# Designing a nanobody against a lipoate-protein ligase

The target is a lipoate-protein ligase, or possibly one domain of it, from an unclassified Candidatus Bathyarchaeota archaeon.

Target sequence: MIGTSELKAQGGKLIRVECDVHERSNVVMRLIITGDFFLHPEEAIEELEGSLLMLRAEPEILTSHIQSFFAKEYTLVGAKPEDFVNAILNAISDAKAGKQ

The starting binder is a 119-residue nanobody: QVQLQESGGGLVQSGGSLRLSCAASRNILAINELGWYRQAPGNQRELVASIIGDGITDYVDSVKGRFTISRDIAENTVYLQMNSLNPEDTAVYYCKGSRFFKYELYEYWGKGTQVTVSS

In silico complex, binder last:
């Protein structure tokens, strides 16, 4: 089940998410995050994407994970961790609304 | 790259306890699965315990009720609490991590720490 989202963060930066959720197991199979926010170190977005793979696609699990992930020291400009939570949950909800 | 460093091994009497630590060089939430393996002389390396990203744990039957895997996310460390040790637990204990990065699966191993349980 494929879902997408686009969210304008409070600071005006764009966050786009594409996801693939396995229907029977309800796990995240693929997750791509793009946008014009700044996140350092360079690999942090790929680390977040990878860390969400094979998690249950449940709002509480994903919210807790994303918030705890960003509780480490990162440089994030133009967005807040809650903007990523909302963008990712919106993409998951879109996938579950029933279209590939 | 992820680097894993074990500590806490040593010599202990049968029935005793040890706590192993594995410090990771990266945010441990970026590591999808962390676990402990052990290898006794002449044997293959075997899984002992594992913990995955949402905190679900798994154990080999021979250590259930005696060993506990846990993690401290703030300290980037995974632990193995080993209670009621017996001589069959004597082995080199290895920390293993696996993660998805750019949609590839990567595995990382520590150098190991010796645990010796005397009669």
């Amino acid at each position: 089940m494929i879902g997408t989202s686009e969210l304008k963060a409070q600071g005006g930066k764009l966050i786009r998410v594409e996801c693939d959720v396995h229907e029977r197991s309800n796990v995240v199979m693929r997750l791509i995050i793009t946008g014009d926010f700044f996140l350092h170190p360079e690999e942090a977005i790929e680390e977040l994407e990878g860390s969400l793979l094979m998690l249950r696609a449940e709002p509480e699990i994903l919210t807790s994970h994303i918030q705890s992930f960003f509780a480490k020291e990162y440089t994030l400009v133009g967005a807040k961790p809650e903007d990523f939570v909302n963008a990712i949950l919106n993409a998951i909800s879109d996938a579950k609304a029933g279209k590939q | 790259q992820v680097q894993l460093q074990e500590s806490g091994g040593g010599l202990v009497q049968s029935g005793g306890s040890l706590r192993l630590s594995c410090a990771a060089s990266r945010n441990i939430l970026a590591i999808n699965e962390l676990g402990w393996y052990r290898q006794a002389p002449g044997n293959q390396r075997e899984l002992v315990a594992s913990i995955i990203g949402d905190g679900i744990t798994d154990y080999v039957d021979s250590v259930k009720g005696r060993f506990t895997i846990s993690r401290d996310i703030a300290e980037n460390t995974v632990y193995l609490q080993m209670n009621s040790l017996n001589p069959e637990d004597t082995a080199v204990y290895y920390c293993k991590g696996s993660r998805f990065f750019k949609y590839e699966l990567y595995e990382y191993w520590g150098k190991g720490t010796q645990v010796t349980v005397s009669s």

Residues are numbered sequentially along each chain, not by an antibody scheme. Every structure and every effect on binding here is computed, not measured.

The site spans two helical stretches of the target, with neighboring loops and a strand. One stretch presents acidic E43, E46 and E47, followed by G50 and S51. The other presents H65, S68 and F69, leading into a loop with K72 and Y74. The nanobody's CDR1 reaches both stretches, CDR3 covers the acidic patch and the nearby strand, CDR2 touches the target's L55, and the framework hydrogen-bonds to its K72.

Each variant is built on the best design so far, which we call the working design.

## N27T and F100Y

In comparison to the starting design, the binder carrying N27T and F100Y shows a predicted loss of affinity. In CDR1, N27 hydrogen-bonds to the target's Y74 and the backbone of F69, while threonine only rests against K72. The binder's A30 also loses touch with the target's E47. In CDR3, tyrosine meets the target's G50 and L53 just as phenylalanine does. The visible losses are in CDR1, but either change could be responsible, and neither is kept.

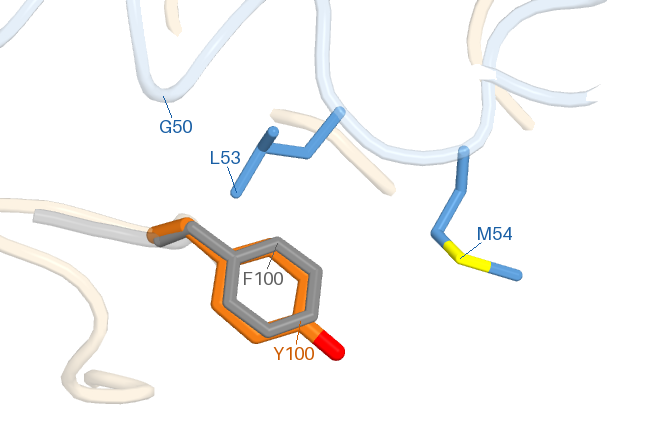
F100Y beside the target's G50, L53 and M54, with the old side chain gray, the new one orange and target residues blue. The close-ups each come from a single predicted structure, whose polar contacts are dashed; the description keeps to bonds found in a majority of the models.

## N27D

With N27D, the binder's modelled hold on the target loosens sharply. Aspartate stays against the target's K72 but loses the hydrogen bonds to F69 and Y74. The binder's L29, A30 and A74 also shed contacts, although its D54 gains a salt bridge to the target's R56. Aspartate is shaped like asparagine, but its side chain is charged and cannot donate a hydrogen bond, which may suit it poorly to a spot beside the target's backbone. N27 stays.

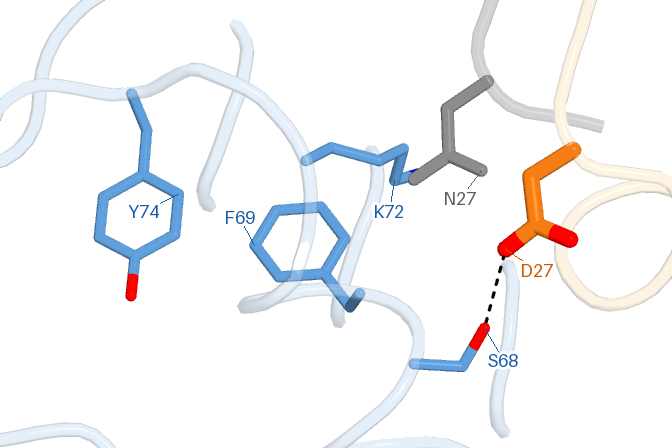
N27D with the target's S68, F69, K72 and Y74.

## I31F

Next to the working design, the I31F variant is predicted to bind about equally well. Neither side chain at this CDR1 position makes steady contact with the target, which probably explains the indifference. Elsewhere, the binder's N27 settles against the target's F69 and the D54 salt bridge appears again, without a clear benefit. The change is dropped.

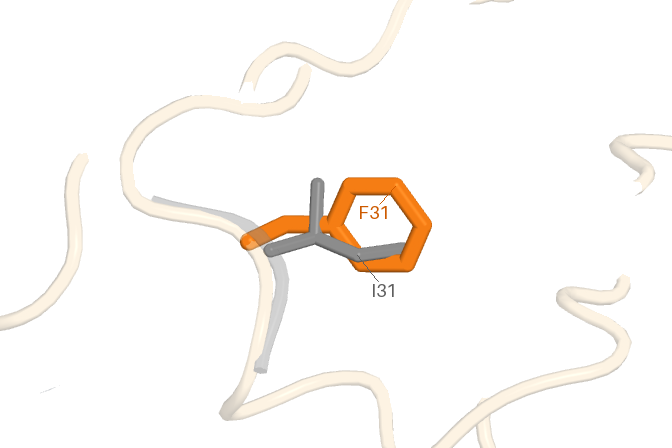
I31F, with no target residue close enough to be drawn.

## R26N and A30W

Should R26N and A30W be adopted, the target is expected to be held far more weakly. R26 in CDR1 forms salt bridges with the target's E43 and E47, whereas the short, neutral asparagine makes no lasting contact. Tryptophan keeps alanine's contact with E47 and adds the target's F69, but the binder's N27 loses its bond to Y74. Removing a positive charge from an acidic patch is a plausible cause, as is the bulky ring, and this pair cannot separate them. Neither is kept.

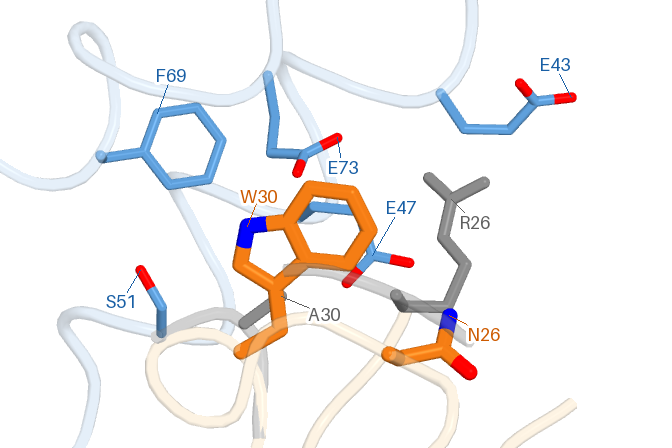
A30W and R26N with the target's E43, E47, S51, F69 and E73.

## F100I and Y106E

Following F100I and Y106E, both in CDR3, predicted binding is enhanced. Isoleucine keeps a hydrophobic contact with the target's L53 and gives up the one with G50. Position 106 has no steady partner on the target before or after. The contacts do not explain the gain, and neither change can claim it alone. Both enter the working design.

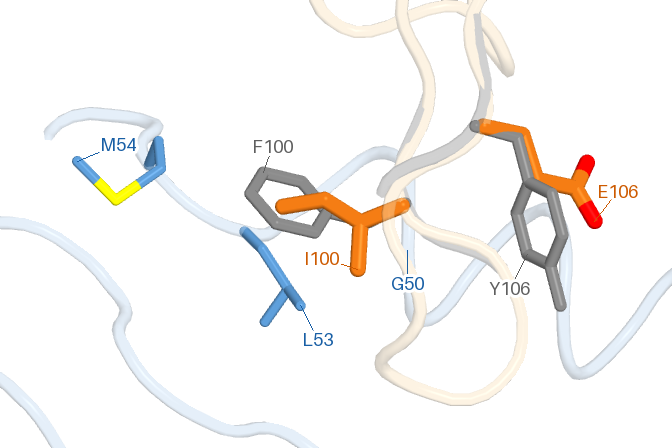
F100I and Y106E, with the target's G50, L53 and M54.

## I56E

Compared with the working design, the binder carrying I56E shows essentially no change in predicted affinity. A glutamate at this CDR2 position might in principle pair with the target's nearby R56, but like the isoleucine it forms no stable contact. The binder keeps I56.

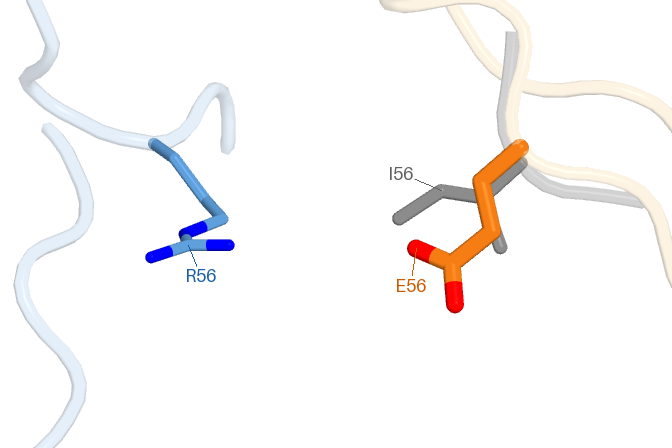
I56E near the target's R56.

## A30S

With A30S, the computed hold on the target is about the same. Serine lies against the target's E47 just as alanine does, and its hydroxyl finds no hydrogen bond across the interface. A small polar group seems tolerated here but adds nothing, so the change is left out.

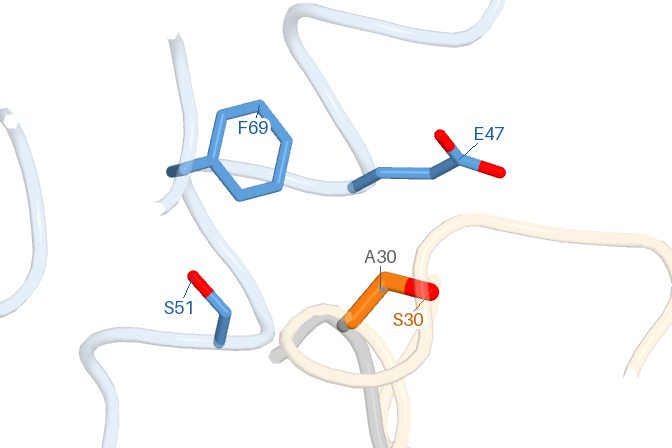
A30S with the target's E47, S51 and F69.

## N32R and Y103F

Next to the working design, the variant with N32R and Y103F is predicted to bind far worse, and it cannot be placed reliably on the target. N32 in CDR1 normally hydrogen-bonds to the backbone of the target's G50. Y103 in CDR3 leans on the target's R30 and L53 and bonds to the backbone of its L31. Arginine may be too long for so close a fit, and phenylalanine lacks tyrosine's hydrogen-bonding hydroxyl. Either could do the damage, and both are discarded.

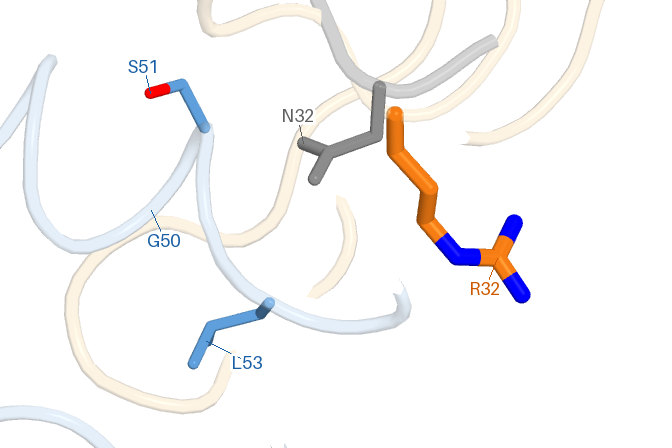
N32R, laid onto the earlier design's pose, with the target's G50, S51 and L53.

## N27A

Should N27A be adopted, the target is expected to be held much more weakly. In the working design, N27 touches the target's F69 and K72 and hydrogen-bonds to Y74. The alanine variant has no trustworthy bound structure to inspect, but a methyl group can neither make that bond nor fill the same space, which may account for the result. N27 is retained.

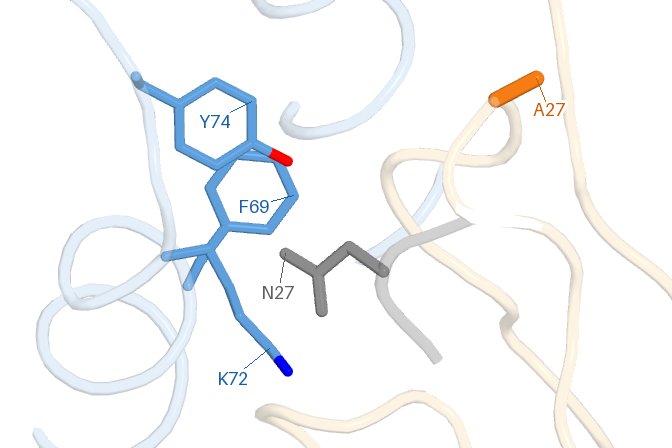
N27A, laid onto the earlier design's pose, with the target's F69, K72 and Y74.

## A30E

Following A30E, predicted binding is greatly reduced, and the position of the binder becomes uncertain. A30 sits directly against the target's E47, so a glutamate would bring two negative charges together. Since neutral serine is tolerated, repulsion is a more likely explanation than polarity alone. The change is dropped.

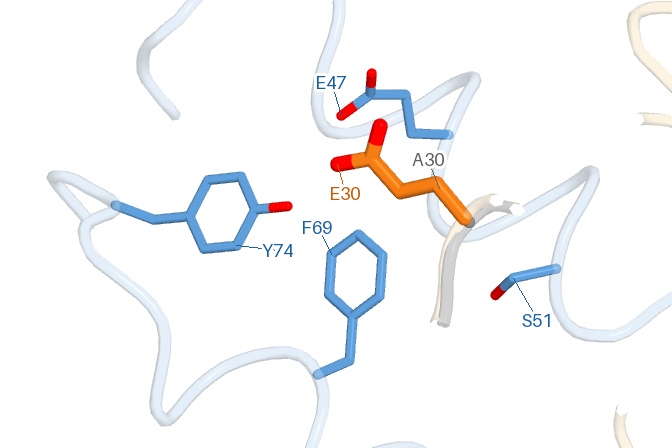
A30E, laid onto the earlier design's pose, with the target's E47, S51, F69 and Y74.

## A30I

In comparison to the working design, the binder carrying A30I shows a predicted gain in affinity. Isoleucine still rests on the target's E47, but the contacts around it shift. The binder's R26 gains a salt bridge to the target's E73, and the backbone of N27 bonds to that same glutamate while N27's bond to Y74 disappears. The binder's D54 also reaches the target's I61.

A medium-sized hydrophobic side chain probably fills this space better than alanine or serine, without glutamate's charge or tryptophan's bulk. A30I joins the working design.

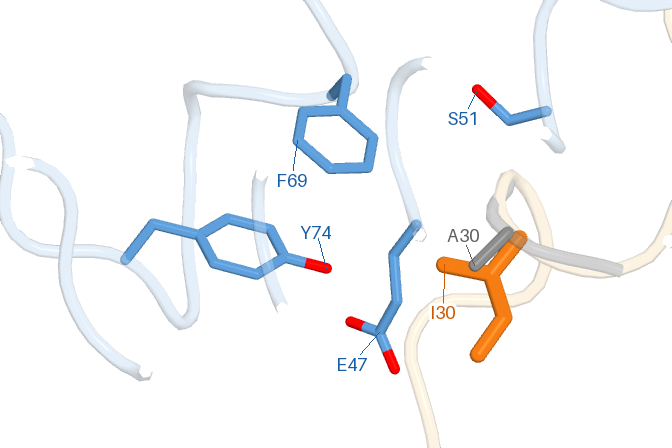
A30I with the target's E47, S51, F69 and Y74.

## R26Y and L29T

With R26Y and L29T, the modelled hold on the target loosens. Tyrosine touches and hydrogen-bonds to the target's E47, but the salt bridges to E47 and E73 are gone. Where L29 meets the target's H65 and S68, threonine meets S68 and F69. The binder's N27 switches from E73 back to Y74, and its I30 and I73 pick up contacts. These additions apparently cannot offset the lost charge, the smaller and more polar residue at 29, or both. Neither change is kept.

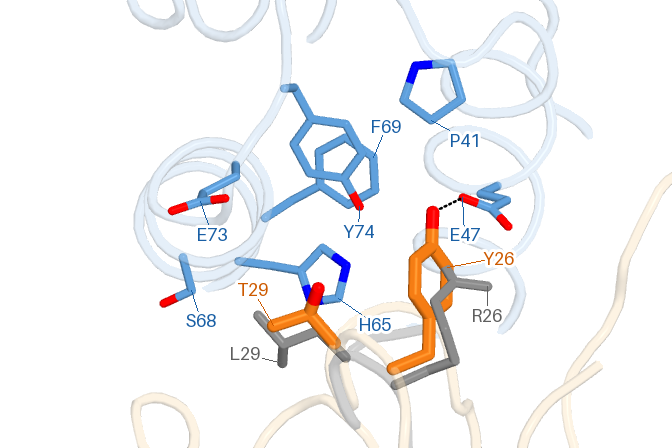
L29T and R26Y with the target's E47, H65, S68, F69, E73 and Y74.

## L29A and N32I

Next to the working design, the variant with L29A and N32I is computed to bind far worse. Alanine still touches the target's S68, but trades leucine's packing against H65 for a backbone hydrogen bond. N32, which by now bonds to the backbone of both G50 and L53 on the target, becomes an isoleucine that only rests on S51. The binder's I30 gains contact with the target's F69. Lost hydrophobic bulk and lost side-chain hydrogen bonds are both plausible causes, and the pair is discarded.

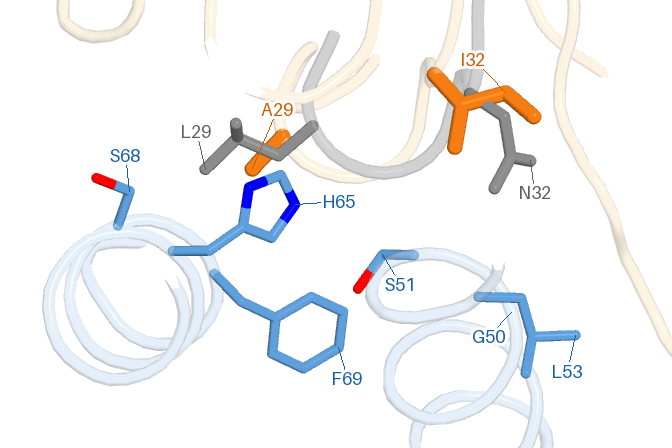
L29A and N32I with the target's G50, S51, L53, H65, S68 and F69.

## L29I and I52T

Should L29I and I52T be adopted, the target is expected to be held more tightly. I29 keeps the contacts with the target's H65 and S68 and adds F69, which the binder's I30 now touches too. N27 gains a hydrogen bond to the backbone of the target's S68, while D54 leaves I61. Position 52, in CDR2, has no steady target contact in either form.

Isoleucine retains the hydrophobic bulk that threonine and alanine give up, and its branching may fit this helix better than leucine's. Still, I52T could contribute indirectly. Both changes are carried forward.

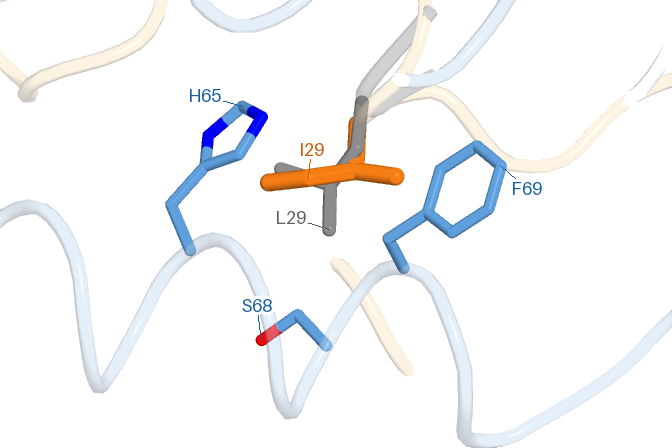
L29I with the target's H65, S68 and F69.

## N27T

Following N27T, this time on its own, predicted binding is essentially unaltered. Threonine loses the hydrogen bond to the target's S68 and the contact with K72, but keeps the backbone bond to E73 and lies against that residue.

The earlier loss with N27T may therefore have come from its partner, F100Y. Alternatively, the remodelled CDR1 may depend less on the asparagine side chain. With nothing gained, N27 stays.

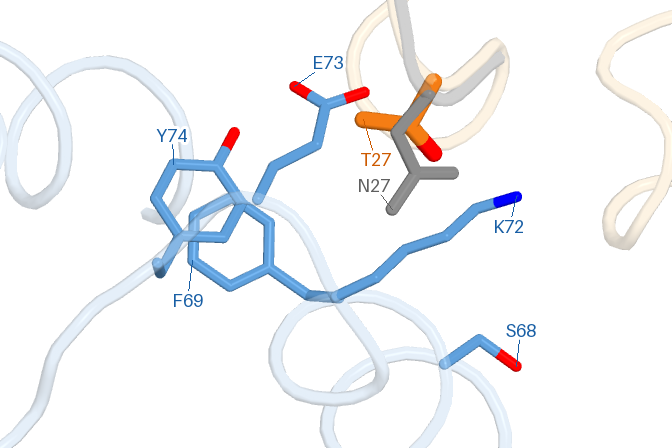
N27T with the target's S68, F69, K72, E73 and Y74.

## N27R and K102E

Compared with the working design, the binder carrying N27R and K102E shows a large predicted loss of affinity. Arginine hydrogen-bonds to the backbone of the target's S68, F69 and K72, but the backbone bond to E73 goes. So do the binder's R26 salt bridge to E73, its I29 contact with S68 and its I30 contact with F69. In CDR3, K102 lies against the target's E46, and glutamate puts a like charge there. Repulsion, a disturbed CDR1 or both could outweigh the new hydrogen bonds. Neither change is kept.

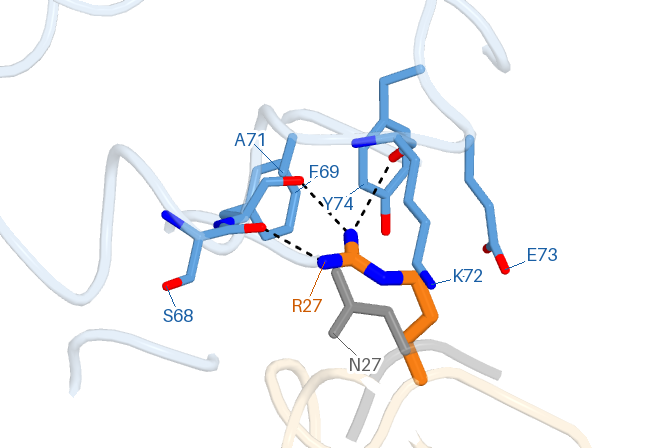
N27R with the target's S68, F69, A71, K72, E73 and Y74.

## The final design

The best design overall carries L29I, A30I, I52T, F100I and Y106E. It is predicted to bind far better than the starting nanobody, with a confidently modelled interface.

Final sequence: QVQLQESGGGLVQSGGSLRLSCAASRNIIIINELGWYRQAPGNQRELVASITGDGITDYVDSVKGRFTISRDIAENTVYLQMNSLNPEDTAVYYCKGSRIFKYELEEYWGKGTQVTVSS

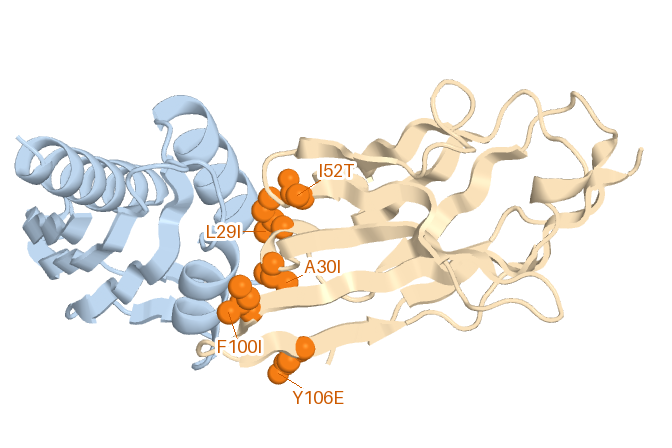
The whole final complex, with the target pale blue, the binder pale orange and the side chains that differ from the start as orange spheres.

## What this target wants from a binder

The predictions favor positive charge facing the acidic patch. The binder's R26 pairs with the target's E47 and E73, R99 pairs with E47, and K102 sits by E46. Variants that remove R26 or put glutamate at 30 or 102 all fare worse, though only A30E is tested alone.

They also favor medium-sized, branched hydrophobic side chains: I29 against the target's H65, S68 and F69, I30 against E47 and F69, and I100 against L53. Only I30 shows its benefit in isolation. Variants with a small residue at 29 or tryptophan at 30 lose ground, each alongside another change.

At 27, a compact, neutral polar residue looks safest: asparagine, or threonine in the final setting, rather than aspartate or alanine. N32 and Y103 hydrogen-bond to the target's backbone and seem worth preserving, although neither is changed alone. The binder's F101 on the acidic helix, D54 beside the target's R56, and framework bonds from I73, A74 and N76 to the target's K72 round out the interface but are untested. The changes tried at binder positions 31 and 56 make little difference to predicted binding.